The target was the SWIB/MDM2 domain of zinc finger CCCH domain-containing protein 19 from Arabidopsis thaliana.

Target sequence: SDETMEWASKELLDLVVHMRRGDRSFLPMLEVQTLLLAYIKRYNLRDPRRKSQVICDSRLQNLFGKSHVGHFEMLNLLDSHFLK

Starting antibody Fv, with heavy and light chains each numbered sequentially: VH: QVQLVQSGAEVKKPGASVKVSCKAFGYTFTDYDMHWVRQAPGQGLEWVGWIDPESGNTNYAQKFQGRVTMTRDTSISTAYMELSRLRSDDTAVYYCARSEKNDRIFDIWGQGTMVTVSS VL: DIQMTQSPSSVSASVGDRVTIACRASESVRLLLNWYQQRPGKAPQLLIYAVMFHDSGVPSRFSGSGSGTDFTLTINSLQPEDFATYYCQQVYSRSPTFGGGTKLEIK

All structures and binding effects described here were predicted by computation, and none was measured.

Trial 1 made light p.Met52Ile in CDR-L2, where the methionine lay against target Leu37 and Lys41. The variant scored above the starting design and became the incumbent, the base for further changes. Isoleucine kept both contacts, while light Arg30 gained a hydrogen bond to target Asn76 and light Phe53 reached target His71. The branched side chain may have helped indirectly, by settling the surrounding loops.

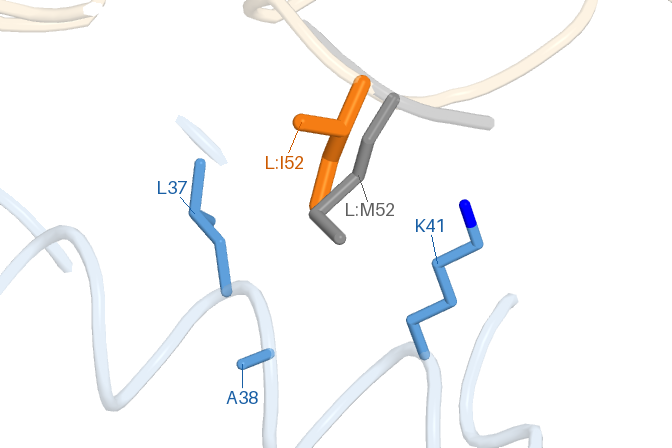
Light p.Met52Ile beside target Leu37, Ala38 and Lys41, with the old side chain gray, the new one orange and target residues blue. Each close-up shows one of several predicted models, with close polar atoms joined by dashes; the description keeps to bonds found in a majority of the models.

Trial 2 combined heavy p.Lys101Ile + light p.Ile52Met + light p.Arg94Lys. Light Ile52 touched target Leu37 and Lys41, whereas heavy Lys101 (CDR-H3) and light Arg94 (CDR-L3) had no consistent partner. The combination scored far below the incumbent. No reliable bound structure emerged, so contacts could not explain the drop.

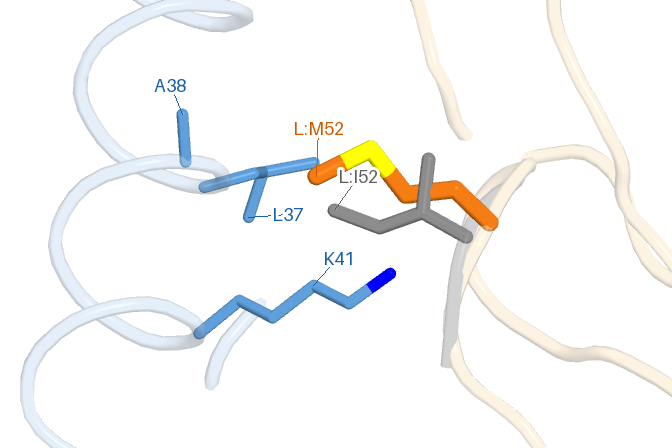
Light p.Ile52Met beside target Leu37, Ala38 and Lys41.

Trial 3 introduced heavy p.Ile105Val + light p.Leu32Ile + light p.Tyr49Gln. Heavy Ile105 (CDR-H3) and light Leu32 (CDR-L1) rested on target Phe72, and the light framework's Tyr49 lay along target Lys51, hydrogen-bonding to its backbone. This variant scored far below the incumbent and could not be placed on the target with confidence. Reshaping several packing residues together may have spoiled the fit.

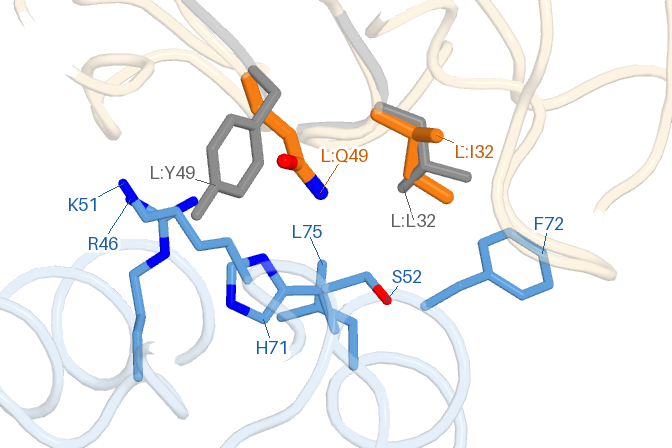
Light p.Tyr49Gln + light p.Leu32Ile near target Lys51, His71 and Phe72.

Trial 4 tested light p.Tyr49Asp + light p.Ala50Ile + light p.Phe53Leu, in and beside CDR-L2. The tyrosine contacted target Lys51, the alanine target Phe72, and the phenylalanine target Leu37, Ile40, Lys41, Arg46 and His71. The result scored below the incumbent. Light Asp49 formed a salt bridge with target Arg46 and light Ile50 met target Leu37 and His71, but light Leu53 retained only target Lys41 and Arg46. Heavy Asp107 also lost its salt bridge to target Lys51. The losses probably outweighed the new contacts.

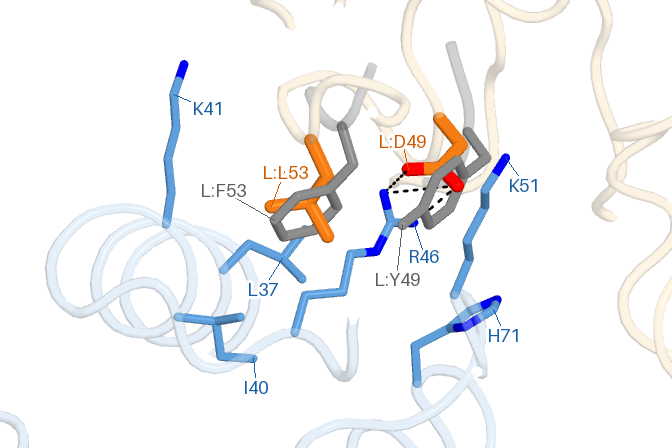
Light p.Phe53Leu + light p.Tyr49Asp among target Leu37, Ile40, Lys41, Arg46 and Lys51.

Trial 5 made heavy p.Asp107Gln in CDR-H3, at the aspartate paired with target Lys51. It scored below the incumbent. Glutamine only grazed target Lys51 and Ser52, and heavy Glu100 lost its hydrogen bond to that serine. A neutral amide was apparently a poor substitute for a carboxylate beside this basic loop.

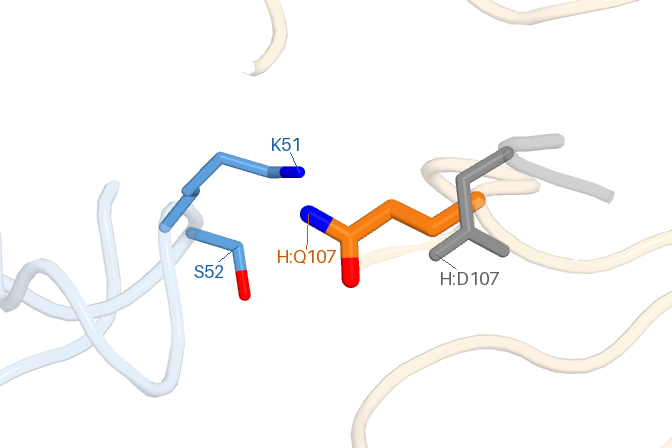
Heavy p.Asp107Gln beside target Lys51 and Ser52.

Trial 6 joined heavy p.Asn102Asp + light p.Arg30Gly + light p.Ile52Phe. Heavy Asn102 (CDR-H3) brushed target Phe72, light Arg30 (CDR-L1) hydrogen-bonded to target Asn76, and light Ile52 sat on target Leu37 and Lys41. The design scored far below the incumbent, with no trustworthy model of the complex. Glycine may have loosened its loop, or phenylalanine may have crowded the target helix, but neither effect was isolated.

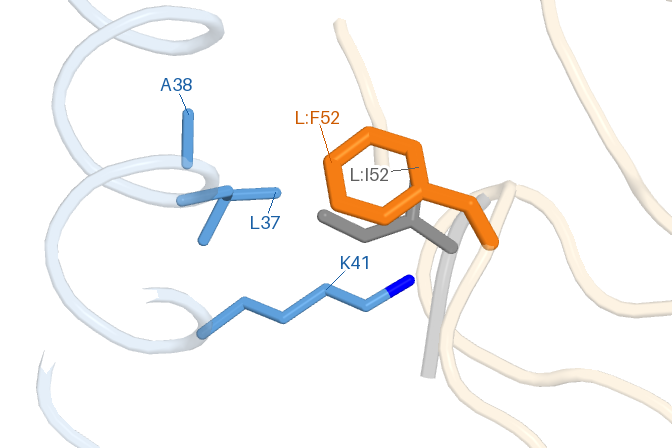
Light p.Ile52Phe beside target Leu37, Ala38 and Lys41.

Trial 7 combined light p.Arg30Gln + light p.Leu31Ile + light p.Arg94Ser. In CDR-L1, light Arg30 bonded to target Asn76 and light Leu31 touched target Leu30, Gln33, Leu37 and Leu75; light Arg94 had no regular contact. Scoring far above the incumbent, this design replaced it. Light Gln30 hydrogen-bonded to target Gln33 and lay against target Leu30 and Leu75. Light Ile31 kept all the leucine's partners except target Leu30, and light Ser94 stayed unengaged. A better fit of CDR-L1 to the helices was the likeliest reason, though no single change could be credited.

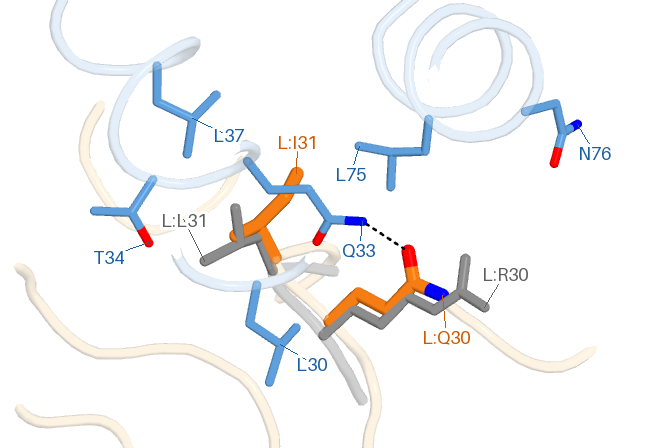
Light p.Leu31Ile + light p.Arg30Gln among target Leu30, Gln33, Leu37, Leu75 and Asn76.

Trial 8 introduced light p.Gln30Val + light p.Tyr49Asp + light p.Tyr92Phe. The glutamine engaged target Leu30, Gln33 and Leu75. Light Tyr49 hydrogen-bonded to target Arg46 and touched target Lys51 and His71, while light Tyr92 (CDR-L3) skimmed target Phe72. Together the changes scored far below the incumbent. Valine reached only target Leu30, aspartate only target Arg46 through a salt bridge, and phenylalanine remained marginal. Heavy Glu100 lost its bridge to target Arg50, although heavy Asp31 gained one. The new charge pairs seemingly could not replace the lost packing and hydrogen bonds.

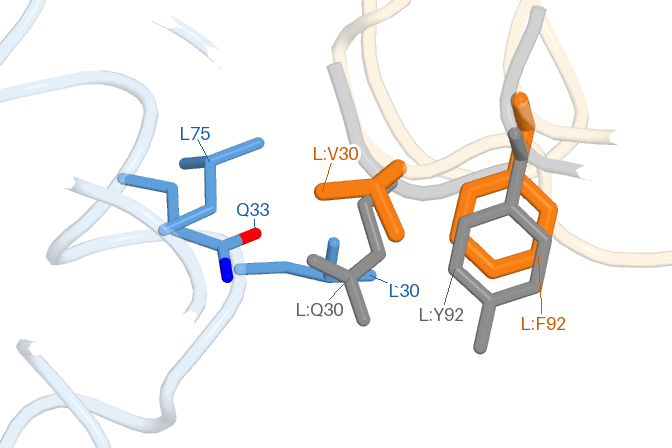
Light p.Gln30Val + light p.Tyr92Phe with target Leu30, Gln33 and Leu75.

Trial 9 tested light p.Gln30Glu alone, at the glutamine contacting target Leu30, Gln33 and Leu75. It scored about level with the incumbent, which stayed. Glutamate lost target Leu75 but kept the other partners and the hydrogen bond to target Gln33, suggesting that shape and hydrogen bonding mattered more than neutrality.

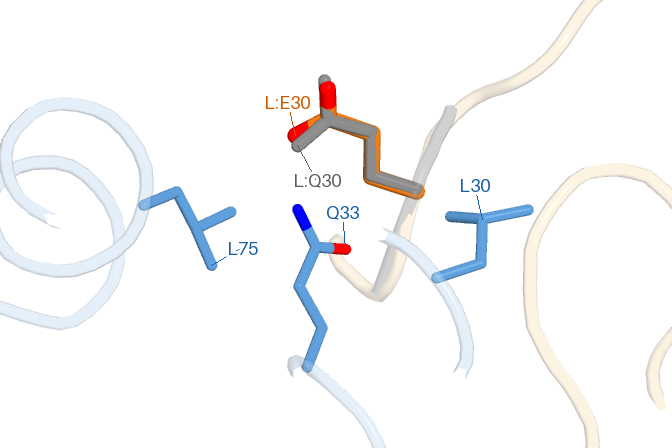
Light p.Gln30Glu beside target Leu30, Gln33 and Leu75.

Trial 10 restored starting residues with light p.Gln30Arg + light p.Ile31Leu + light p.Ile52Met. Between them, the outgoing side chains covered target Leu30, Gln33, Leu37, Lys41 and Leu75. The reversion scored far below the incumbent. Leucine and methionine kept their predecessors' partners, while arginine exchanged the hydrogen bond to target Gln33 for a salt bridge with target Asp79. Heavy Glu100 lost hydrogen bonds to target Lys51 and Ser52, perhaps reflecting a shifted fit. Light Ser94 was still present, so it could not by itself sustain the earlier gains.

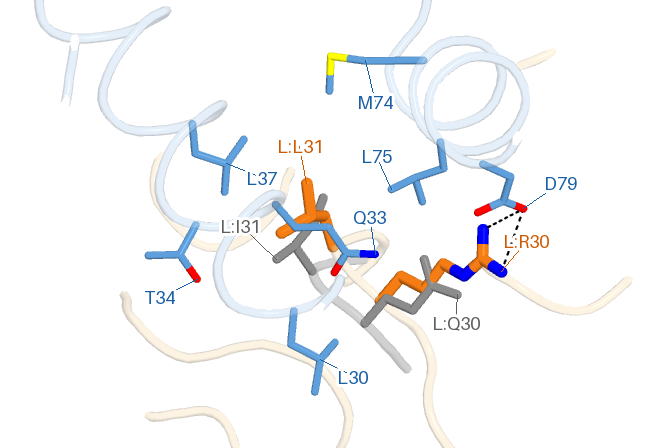
Light p.Ile31Leu + light p.Gln30Arg among target Gln33, Leu37, Leu75 and Asp79.

Trial 11 made heavy p.Asn102Asp alone, at a residue in glancing contact with target Phe72. The outcome was essentially unchanged, and the incumbent was retained. Aspartate found no lasting partner, so its charge presumably had little to contribute in this setting.

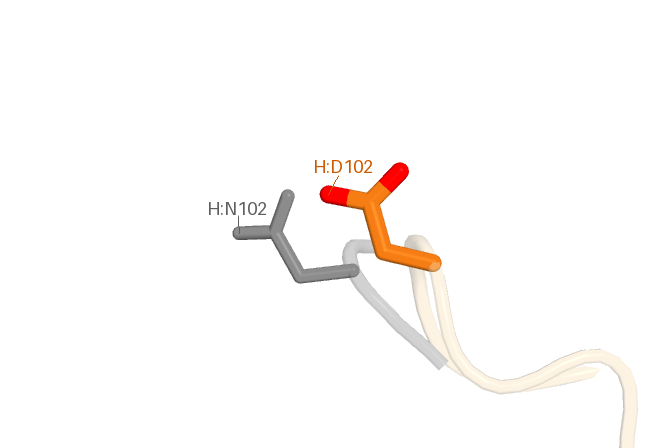
Heavy p.Asn102Asp, with no target residue near enough to be drawn.

Trial 12 joined heavy p.Asn102Asp + light p.Ile31Val + light p.Val91Glu. The asparagine grazed target Phe72, the isoleucine touched target Gln33, Leu37 and Leu75, and light Val91 (CDR-L3) had no stable contact. This set scored above the incumbent and was carried forward. Light Glu91 hydrogen-bonded to target His71, heavy Asp102 bonded to target Gln53, and light Val31 kept the isoleucine's partners. Heavy Arg104 reached target Phe72, although heavy Asp107 lost its salt bridge. The new hydrogen bonds plausibly drove the gain, with heavy Asp102 apparently needing the accompanying changes to find a partner.

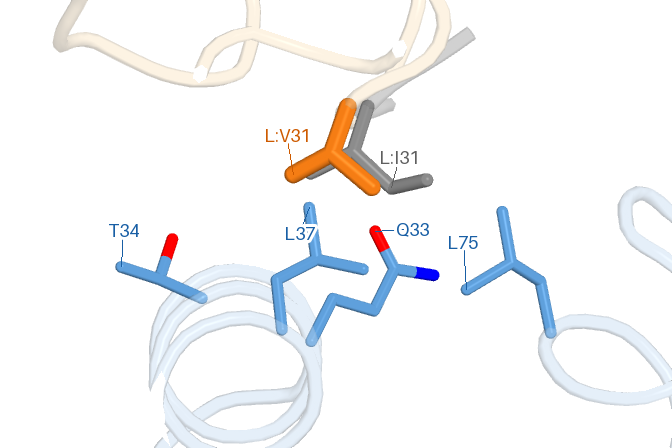
Light p.Ile31Val beside target Gln33, Thr34, Leu37 and Leu75.

Trial 13 tested light p.Glu91Asp, at the glutamate bonded to target His71. The shorter acid scored below the incumbent. It lay against target Phe72 without bonding to the histidine, and heavy Asp102 lost its bond to target Gln53. Since the charge was the same, reach was the probable difference.

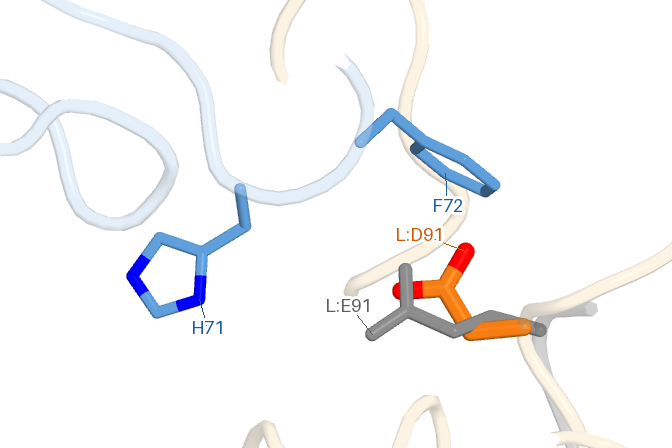
Light p.Glu91Asp beside target His71 and Phe72.

Trial 14 made heavy p.Asp102His, replacing the hydrogen-bond partner of target Gln53. Histidine scored below the incumbent. It merely brushed target Phe72, while heavy Glu100 lost its salt bridge to target Arg50 and heavy Arg104 left target Phe72. The bulkier ring may have displaced neighboring parts of CDR-H3.

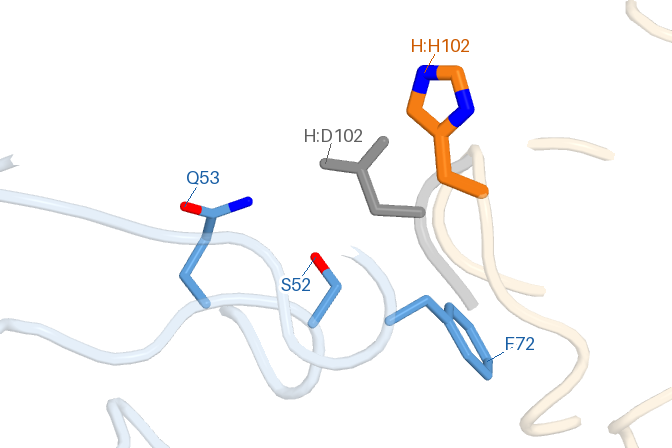
Heavy p.Asp102His near target Ser52, Gln53 and Phe72.

Trial 15 introduced heavy p.Asp103Ser in CDR-H3, where aspartate rested against target Ser52 and His71. The change scored slightly above the incumbent and was kept. Serine made only faint contact with those residues and target Phe72. The contacts did not explain the small gain, although removing an unpaired charge from an acidic loop may have helped.

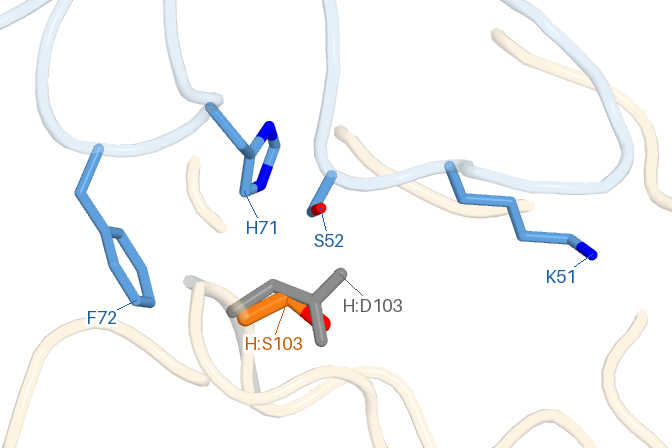
Heavy p.Asp103Ser near target Lys51, Ser52, His71 and Phe72.

Trial 16 tested light p.Ile52Met, where isoleucine touched target Leu37 and Lys41 and its backbone hydrogen-bonded to that lysine. The two designs scored about the same, and the incumbent stayed. Methionine preserved all these interactions, so the advantage of isoleucine in trial 1 seemed to depend on the surrounding sequence.

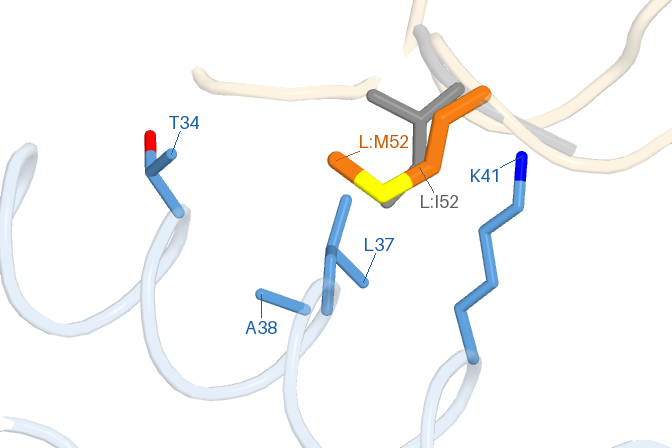
Light p.Ile52Met beside target Thr34, Leu37, Ala38 and Lys41.

The best design overall came from trial 15. It scored far above the start, with a confidently predicted interface, and carried heavy p.Asn102Asp + heavy p.Asp103Ser + light p.Arg30Gln + light p.Leu31Val + light p.Met52Ile + light p.Val91Glu + light p.Arg94Ser.

Final sequence: VH: QVQLVQSGAEVKKPGASVKVSCKAFGYTFTDYDMHWVRQAPGQGLEWVGWIDPESGNTNYAQKFQGRVTMTRDTSISTAYMELSRLRSDDTAVYYCARSEKDSRIFDIWGQGTMVTVSS VL: DIQMTQSPSSVSASVGDRVTIACRASESVQVLLNWYQQRPGKAPQLLIYAVIFHDSGVPSRFSGSGSGTDFTLTINSLQPEDFATYYCQQEYSSSPTFGGGTKLEIK

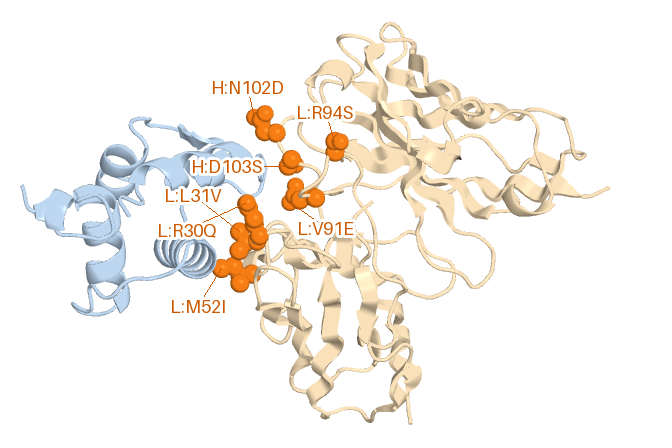
The whole final complex, with the target pale blue, the binder pale orange and side chains that differ from the start as orange spheres.

On the target's helices, the predictions favored hydrophobic cover with a polar edge. Valine or isoleucine at light 31, leucine at light 32, isoleucine or methionine at light 52 and phenylalanine at light 53 together covered target Leu37, Ile40, Lys41, Phe72 and Leu75. Glutamine or glutamate at light 30 supplied a hydrogen bond to target Gln33.

Around the target's basic loop and His71, they favored well-placed acids. Heavy Glu100 paired with target Arg50 and light Asp55 with target Lys51, though neither was varied. Light 91 needed the length of glutamate to reach target His71, and in that setting heavy 102 preferred aspartate, bonded to target Gln53. Light Tyr49 lay along target Arg46 and Lys51, while serine was slightly preferred to an unpaired acid at heavy 103.

The predictions argued against aspartate at light 91, histidine at heavy 102 and, at least while its salt bridge held, replacing heavy Asp107 with glutamine. Every design that lost light Tyr49 also scored below its incumbent, as did those introducing glycine, valine or arginine at light 30, but these changes were tested only in combinations.